A Nanobody on a Metallopeptidase: Side-Chain Changes at the Interface

The target is a metallopeptidase from the archaeon Ignisphaera aggregans, or possibly one domain of it. Metallopeptidases are enzymes that use a bound metal ion to cut peptide bonds.

Target sequence: MLRYIIDRNIYDVLKDIVTTLDDVFSYILIDRVVVVRSYGSKTKALARIHALPSIWRYVLGKEAMYAIEVVDENFSKLGRDEQIKVLIHELLHIPFKFSGGLRGHGAYVNSRVVDRLYRIYISRKRING

The binder is a nanobody, a single antibody domain that meets its target mainly through three loops, CDR1 to CDR3. Residues are numbered sequentially along each chain.

Starting nanobody: QVQLVESGGGLVQAGDSLRVSCAGSGFTFSVAVMGWFRQAPGKEREFVASIDSDGDTDYADSVRGRFTISRDNAESMMYLQMNSLKPEDTAVYYCAAVVTRDGPSRYEEDYQYWGQGTQVTVSS

Backbone model:
């Protein structure tokens, strides 16, 4: 049976990524993003991003919101460097308008962009660190 | 805060050349994909040229061979050299940027940041 918990530790990592890469992720409204950890999934995915569907935003009177799910069975096996890359990848799916939709894989959401952003992230942490 | 500031616009005669510039600040310029768009009165904004972080370029068919996009990462500047100007090139020219993506892009929605534009007027 699939089970979720709120993951405050990975949320703090996500917030650090958004803050450190503020020229990339200035459009991310971090208070409207949550991180959940899932258990019991049979997926091969490391993480997944979920948008609050537009009809539910209407019914509940809510703005656009996103949940980043880290799949414990797969995500917990990664080193921290790989975990950061996965989180960058999920953030890139959030469109610039923060609209409640999701950007597909392509020229903006791919491994080369993720690796480039990761290198900038590490560089900025060393300068500030 | 990210800023893009265009300059170098003006009034020229058909057949003349003009270079417009875009100064970028507040982001890692060297990894950005940069673009030029233009908007003529009464028309929708259209793609002109784009250059990615590796220097790969794309051009609208209407300007290919006449316009050259370039960048100077050391000075955080992007340029558009416009040769053989025609009255139909008259428009406000906008600088656009995204930190970062794979390859140049023709699409407005791929760019995060925009300048206020510089007017280019080509008289006959």

The site combines helical residues (Asp22 to Val24, and a stretch from Arg112 to Arg124) with loop residues, among them Ser26, Tyr27, Phe96, Ala107, Tyr108 and Asn110. It offers acidic Asp23, basic Arg112, Arg116 and Arg124, and greasy or aromatic patches. In the starting design, CDR1 lies near target Asp23 and Arg124, while CDR3 reaches target Val24, Phe96, Ala107 and the arginines. The structures and the effects on binding described here are all computed, the latter from a prediction model's scoring of the interface; none is measured. Each variant is built on the best design so far and compared with it.

1. The first mutation is Phe27 to Lys, in CDR1. Phe27 of the binder rests its aromatic ring against target Asp23. The variant shows a large predicted loss, and the starting design remains the best design so far. The model does not settle on a position for the lysine. Opposite charges might have been expected to help beside Asp23, so the likely reason is that a nonpolar contact is worth more here than a charged chain.

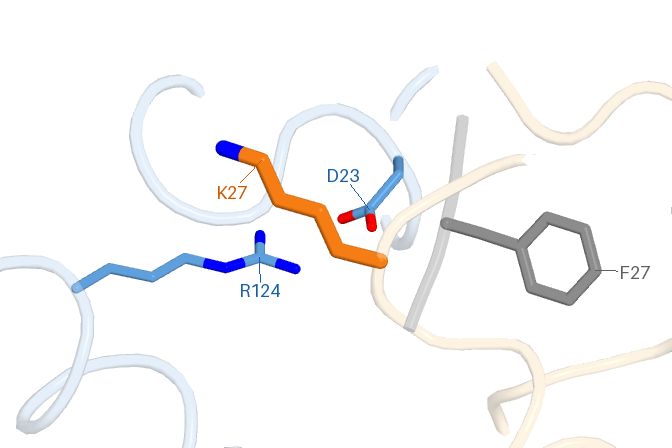
Phe27 to Lys in the binder, near target Asp23 and Arg124; the old side chain is gray, the new one orange and the target's residues blue. Each close-up shows one of several predicted models, with close polar atoms joined by dashes; the discussion ignores those that don't recur across predictions.

2. The same position now changes from Phe27 to Met, replacing a rigid ring with a slender, flexible, still nonpolar chain. The old ring's partner is again target Asp23. This variant ranks far better and becomes the best design so far. Met27 keeps the contact with Asp23, and binder Gln112, in CDR3, gains a hydrogen bond to target Ser26. Methionine's flexibility probably lets it settle against Asp23 more easily than the ring does.

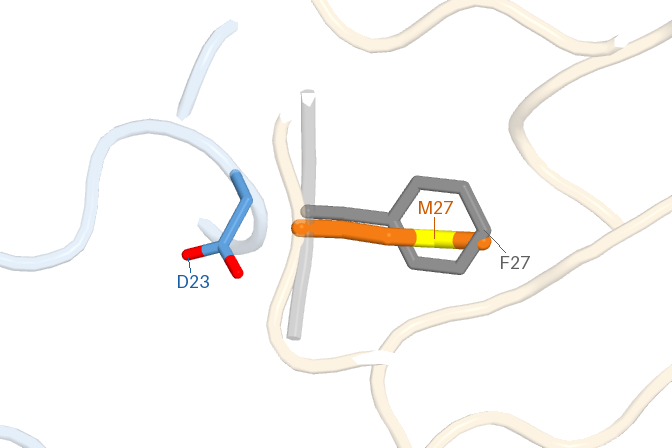
Phe27 to Met in the binder, beside target Asp23.

3. Attention moves to CDR3, with Asp102 to Trp. In the best design so far, binder Asp102 pairs backbone to backbone with target Ala107, and its side chain hydrogen-bonds to Asn110 and forms salt bridges with Arg112 and Arg116. The variant is expected to be a much weaker binder, and Asp102 stays. Trp102 retains the backbone pairing and lies against both arginines, but neighboring Thr100 loses its contacts with target Arg116 and Leu117. The large indole may simply crowd this part of the loop.

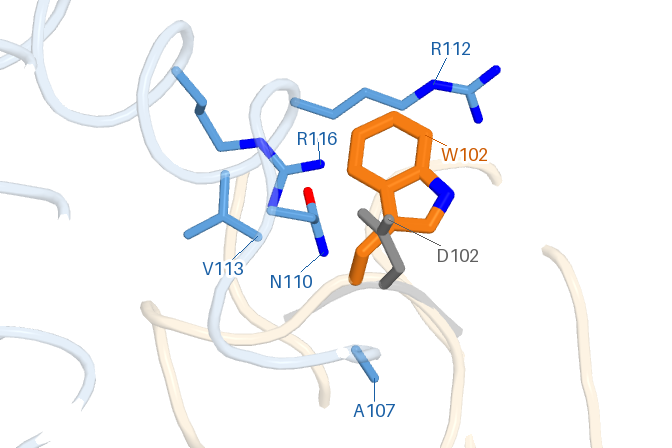
Asp102 to Trp in the binder, with target Ala107, Asn110, Arg112, Val113 and Arg116.

4. Two CDR1 mutations come together: Thr28 to Trp and Val31 to Ile. Thr28 makes a backbone hydrogen bond to target Asp23, and its side chain touches Ile120 and hydrogen-bonds to Arg124. Val31 sits against target Arg116 and Ile120. The pair is predicted to destabilize the complex strongly, and it is not carried forward. Ile31 keeps both of the old valine's contacts, whereas Trp28 only grazes Asp23. Met27 also leaves Asp23, and Thr100 lets go of Arg116, though binder Asp54 gains a salt bridge with target Arg112. Tryptophan's bulk is a plausible cause, but the two mutations are not separated.

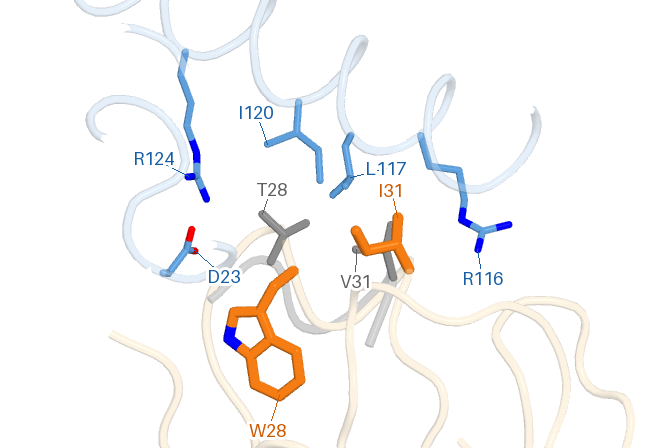
Thr28 to Trp and Val31 to Ile in the binder, with target Asp23, Arg116, Leu117, Ile120 and Arg124.

5. Tyr113 to Phe, near the end of CDR3, removes a single hydroxyl group. Through its side chain, Tyr113 hydrogen-bonds to the backbone of target Asp23 and to Ser26. Predicted binding is greatly reduced, so the tyrosine is kept. The model finds no dependable placement for Phe113. Phenylalanine has the same ring but cannot make those hydrogen bonds, which probably accounts for the loss.

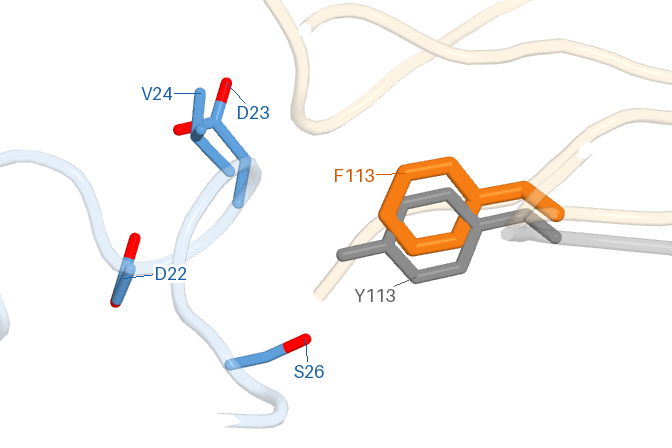
Tyr113 to Phe in the binder, with target Asp22, Asp23, Val24 and Ser26.

6. Two CDR3 mutations are made at once: Asp102 to Leu and Gln112 to Leu. Asp102 has the backbone pairing, hydrogen bond and salt bridges described above. Gln112 hydrogen-bonds to the backbone of target Val24 and to Ser26, and lies against Phe96. Together they give a clear predicted gain, and this variant is the new best design so far. Leu102 preserves the backbone pairing with Ala107 and adds nonpolar contact with Ala107, Asn110, Arg112 and Val113. Leu112 nestles against Tyr27 and Phe96. Some contacts vanish, including all the salt bridges of Asp102. Better nonpolar contact may outweigh the lost polar bonds, but the share of each leucine is unknown.

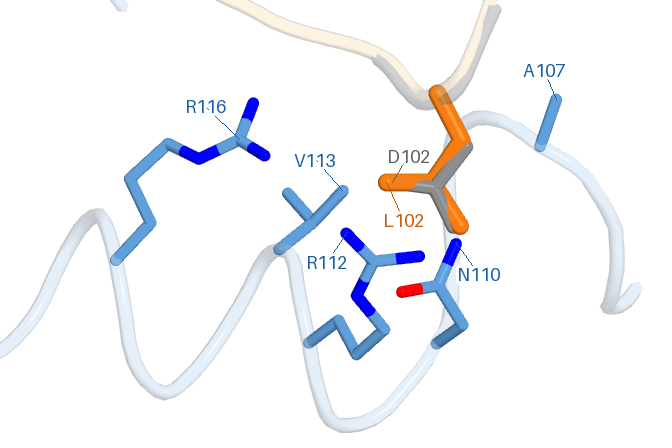
Asp102 to Leu in the binder, with target Ala107, Asn110, Arg112, Val113 and Arg116.

7. Next come Thr28 to Leu in CDR1 and Ser53 to Thr in CDR2. Thr28 hydrogen-bonds to target Asp23 through both backbone and side chain, reaches Arg124 with another hydrogen bond, and touches Ile120. Ser53 lies at the edge, scarcely meeting Arg116. Predicted binding is essentially unchanged, and the best design so far stands. Leu28 keeps the backbone hydrogen bond and the contact with Ile120 but gives up the side chain's hydrogen bonds; Thr53 is as peripheral as the serine. Val31 regains contact with Ile120, and Val99 now touches Asp23. These small gains may offset the lost polar bonds.

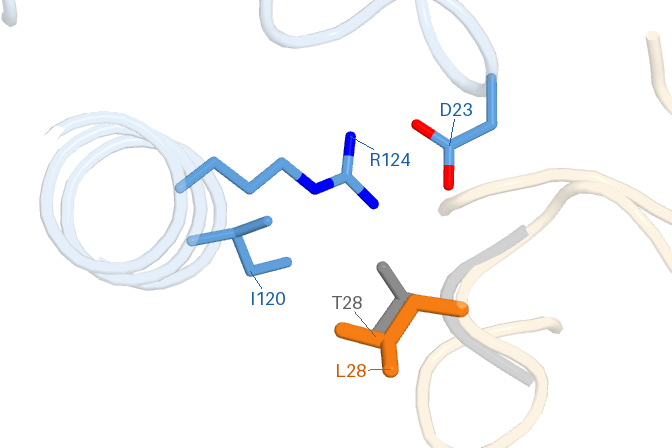
Thr28 to Leu in the binder, with target Asp23, Ile120 and Arg124.

8. Another pair joins the same two loops: Thr28 to Asp in CDR1 and Asp54 to Trp in CDR2. Thr28 has the contacts just described, while Asp54 has only a marginal contact with target Arg112. The variant ranks far worse and is set aside. Asp28 keeps only its backbone hydrogen bond to Asp23. Trp54 does lie against Arg116, and Ser53 gains a hydrogen bond to that arginine, yet Leu102 loses Val113. Placing a negative charge near the target's own Asp23 may be unfavorable, although the tryptophan could equally be to blame.

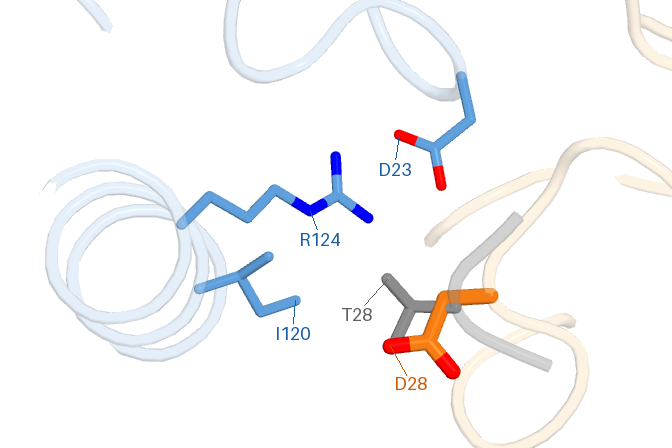
Thr28 to Asp in the binder, with target Asp23, Ile120 and Arg124.

9. Position 27 returns with Met27 to Asn, a shorter and polar side chain in place of the nonpolar one against target Asp23. A large predicted loss follows, and methionine remains. Asn27 finds a hydrogen bond to target Arg124, but the surroundings suffer: Val2, a framework residue, leaves Asp23, and Thr28 loses its backbone hydrogen bond to Asp23 and its hydrogen bond to Arg124. One new polar bond probably cannot replace the nonpolar contact and the neighboring bonds that go with it.

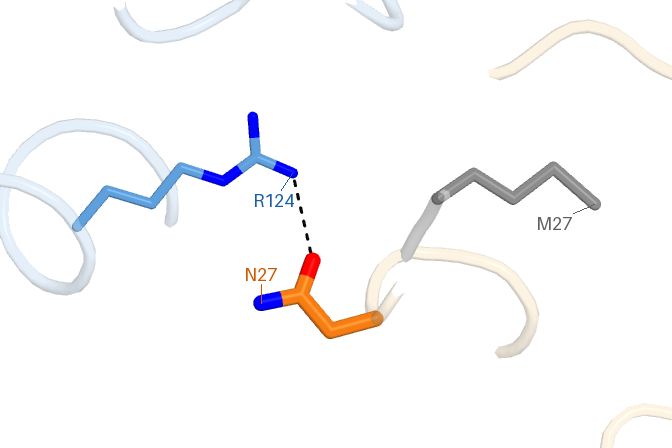
Met27 to Asn in the binder, near target Arg124, with the old binder laid onto the new pose.

10. Val99 to Leu enlarges a CDR3 side chain that rests on target Val24. The variant is predicted to destabilize the complex by a wide margin, and Val99 is retained. Leu99 still touches Val24, so the direct contact does not explain the result. The changes lie nearby: Thr100 exchanges its hydrogen bond with Arg116 for contacts with Leu92 and Tyr108, Leu102 leaves Ala107, and Ser53 picks up a hydrogen bond to Arg116. The extra size may push the loop out of its preferred arrangement.

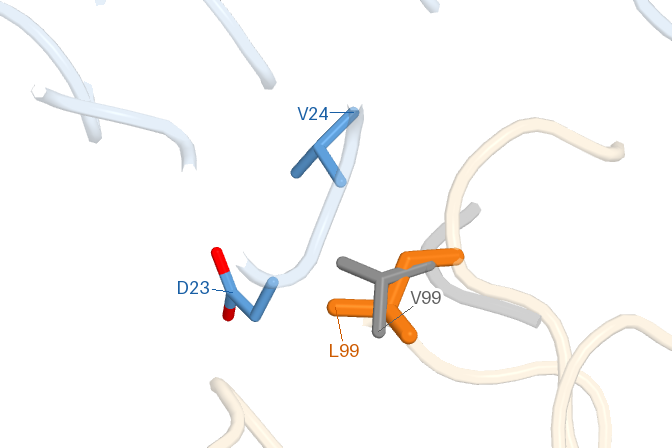
Val99 to Leu in the binder, with target Asp23 and Val24.

11. Met27 to Phe puts the original aromatic ring back in CDR1, now alongside Leu102 and Leu112. Methionine's contact is with target Asp23. The variant ranks worse, by a plain but not extreme margin, and Met27 stays. Phe27 touches Asp23 as well. Elsewhere, binder Arg101 and Asp110 gain hydrogen bonds to target Tyr108, the latter through its backbone, while Leu102 loses Ala107. The contact list does not clearly explain the drop, though a rigid ring may again fit less easily than a flexible chain.

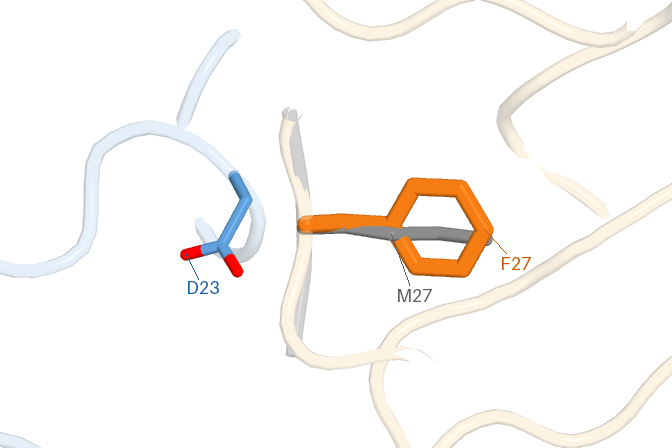
Met27 to Phe in the binder, beside target Asp23.

12. Thr100 to Lys replaces a small polar CDR3 residue with a long, positively charged one. Thr100 hydrogen-bonds to target Arg116. Predicted binding falls heavily, and the threonine is kept. The lysine has no position the model trusts. Bringing a positive charge toward a site already rich in arginine is a likely source of trouble.

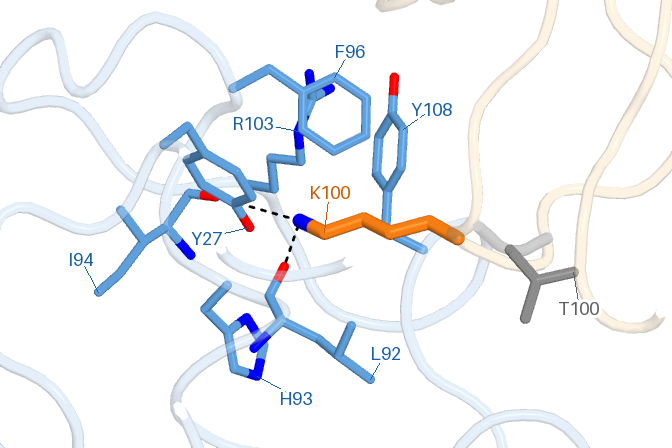
Thr100 to Lys in the binder, with target Tyr27, Leu92, His93, Ile94, Phe96, Arg103 and Tyr108.

13. Two more CDR3 mutations are paired: Arg101 to Leu and Leu112 to Val. Arg101 lies along target Ala107 and Tyr108; Leu112 sits against Tyr27 and Phe96. The double variant is expected to be a far weaker binder, leaving the best design so far in place. Neither new side chain is placed with confidence, so there are no contacts to reason from. Valine is shorter than leucine and may reach the aromatic pair less well, but the loss of Arg101 could matter as much.

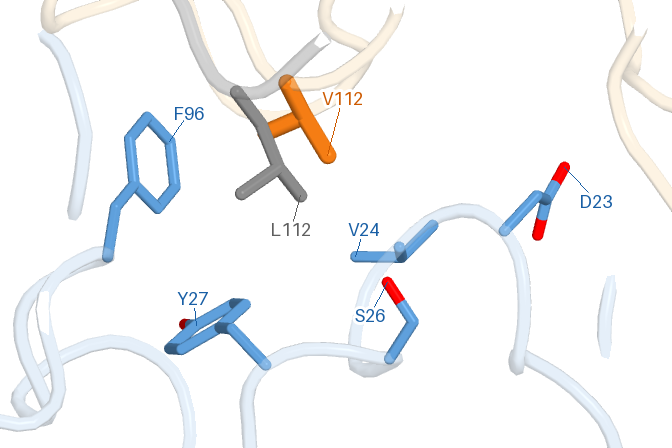
Leu112 to Val in the binder, with target Asp23, Val24, Ser26, Tyr27 and Phe96.

14. Position 112 is then changed alone, Leu112 to Arg, exchanging a nonpolar side chain beside target Tyr27 and Phe96 for a long charged one. The result is a large predicted loss, and Leu112 stays. Arg112 of the binder still touches Phe96 and gains a hydrogen bond to Ser26, but its contact with Tyr27 disappears. Arg101 and Asp110 gain bonds to Tyr108, while Leu102 leaves Ala107. The cost of burying a charge in a largely nonpolar contact probably exceeds what the new hydrogen bonds return.

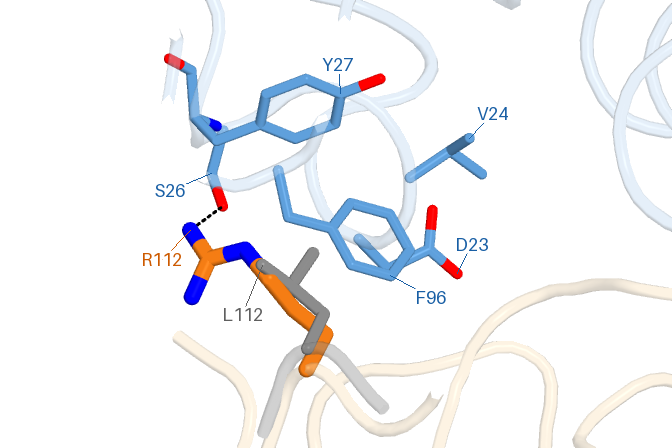
Leu112 to Arg in the binder, with target Asp23, Val24, Ser26, Tyr27 and Phe96.

15. Val99 to Gly strips away the side chain that rests on target Val24. Predicted binding is sharply reduced, and valine is retained once more. Gly99 hardly meets Val24, and a new contact between Thr100 and target Leu117 does not make up for it. The missing nonpolar surface is the probable reason, perhaps together with glycine's greater backbone freedom.

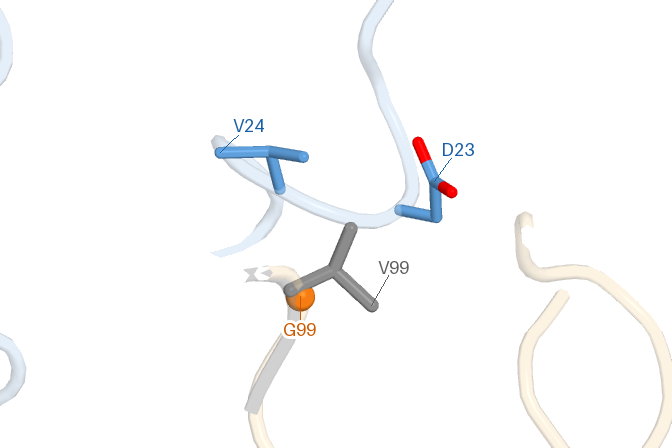
Val99 to Gly in the binder, with target Asp23 and Val24.

16. The last pair is Asp54 to Gly in CDR2 and Leu102 to Pro in CDR3. Asp54 makes only slight contact with target Arg112, whereas Leu102 pairs its backbone with Ala107 and covers Ala107, Asn110, Arg112 and Val113. The variant ranks far worse and is not adopted. Neither replacement is positioned reliably. Proline's restricted backbone may be incompatible with the pairing to Ala107, but the double change leaves this unproven.

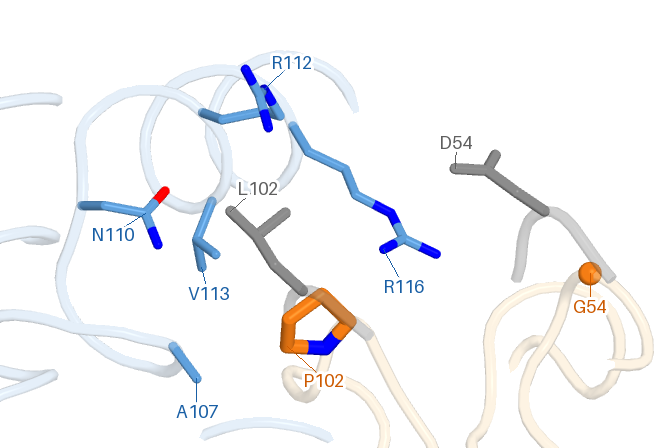
Leu102 to Pro and Asp54 to Gly in the binder, with target Ala107, Asn110, Arg112, Val113 and Arg116.

The overall best is therefore the variant reached with Leu102 and Leu112 on top of Met27. It differs from the starting design at those three positions and is predicted to bind far better.

Final nanobody: QVQLVESGGGLVQAGDSLRVSCAGSGMTFSVAVMGWFRQAPGKEREFVASIDSDGDTDYADSVRGRFTISRDNAESMMYLQMNSLKPEDTAVYYCAAVVTRLGPSRYEEDYLYWGQGTQVTVSS

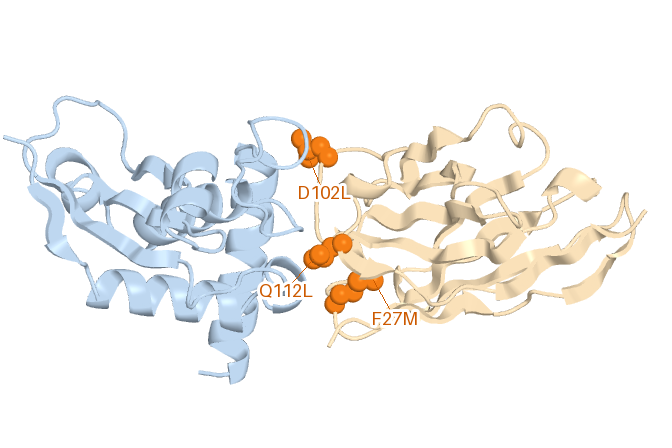
The whole final complex, with the target pale blue, the binder pale orange and the side chains that differ from the start shown as orange spheres.

What this target wants from a binder, as far as the predictions can say, is a closely fitted CDR3 supported by a nonpolar anchor in CDR1. At position 27, beside target Asp23, they favor flexible, nonpolar methionine over phenylalanine, and both over lysine or asparagine. At position 28, threonine and leucine appear interchangeable, with the caveat that leucine was tried alongside a change at Ser53; tryptophan and aspartate appear only in losing pairs. Position 99 calls for valine's middling size against target Val24, since both leucine and glycine are predicted to cost a great deal. Position 100 favors small, polar threonine near Arg116 over lysine. At position 102, leucine does well as part of a pair, tryptophan is disfavored, and proline is suspect. Position 112 suits leucine against Tyr27 and Phe96, and an added positive charge is best avoided there; valine's effect is not isolated. Position 113 needs the tyrosine hydroxyl, which serves Asp23 and Ser26. The wider lesson is that a new hydrogen bond or an intact contact does not guarantee a predicted gain: the fit of the neighboring residues has to survive the change as well.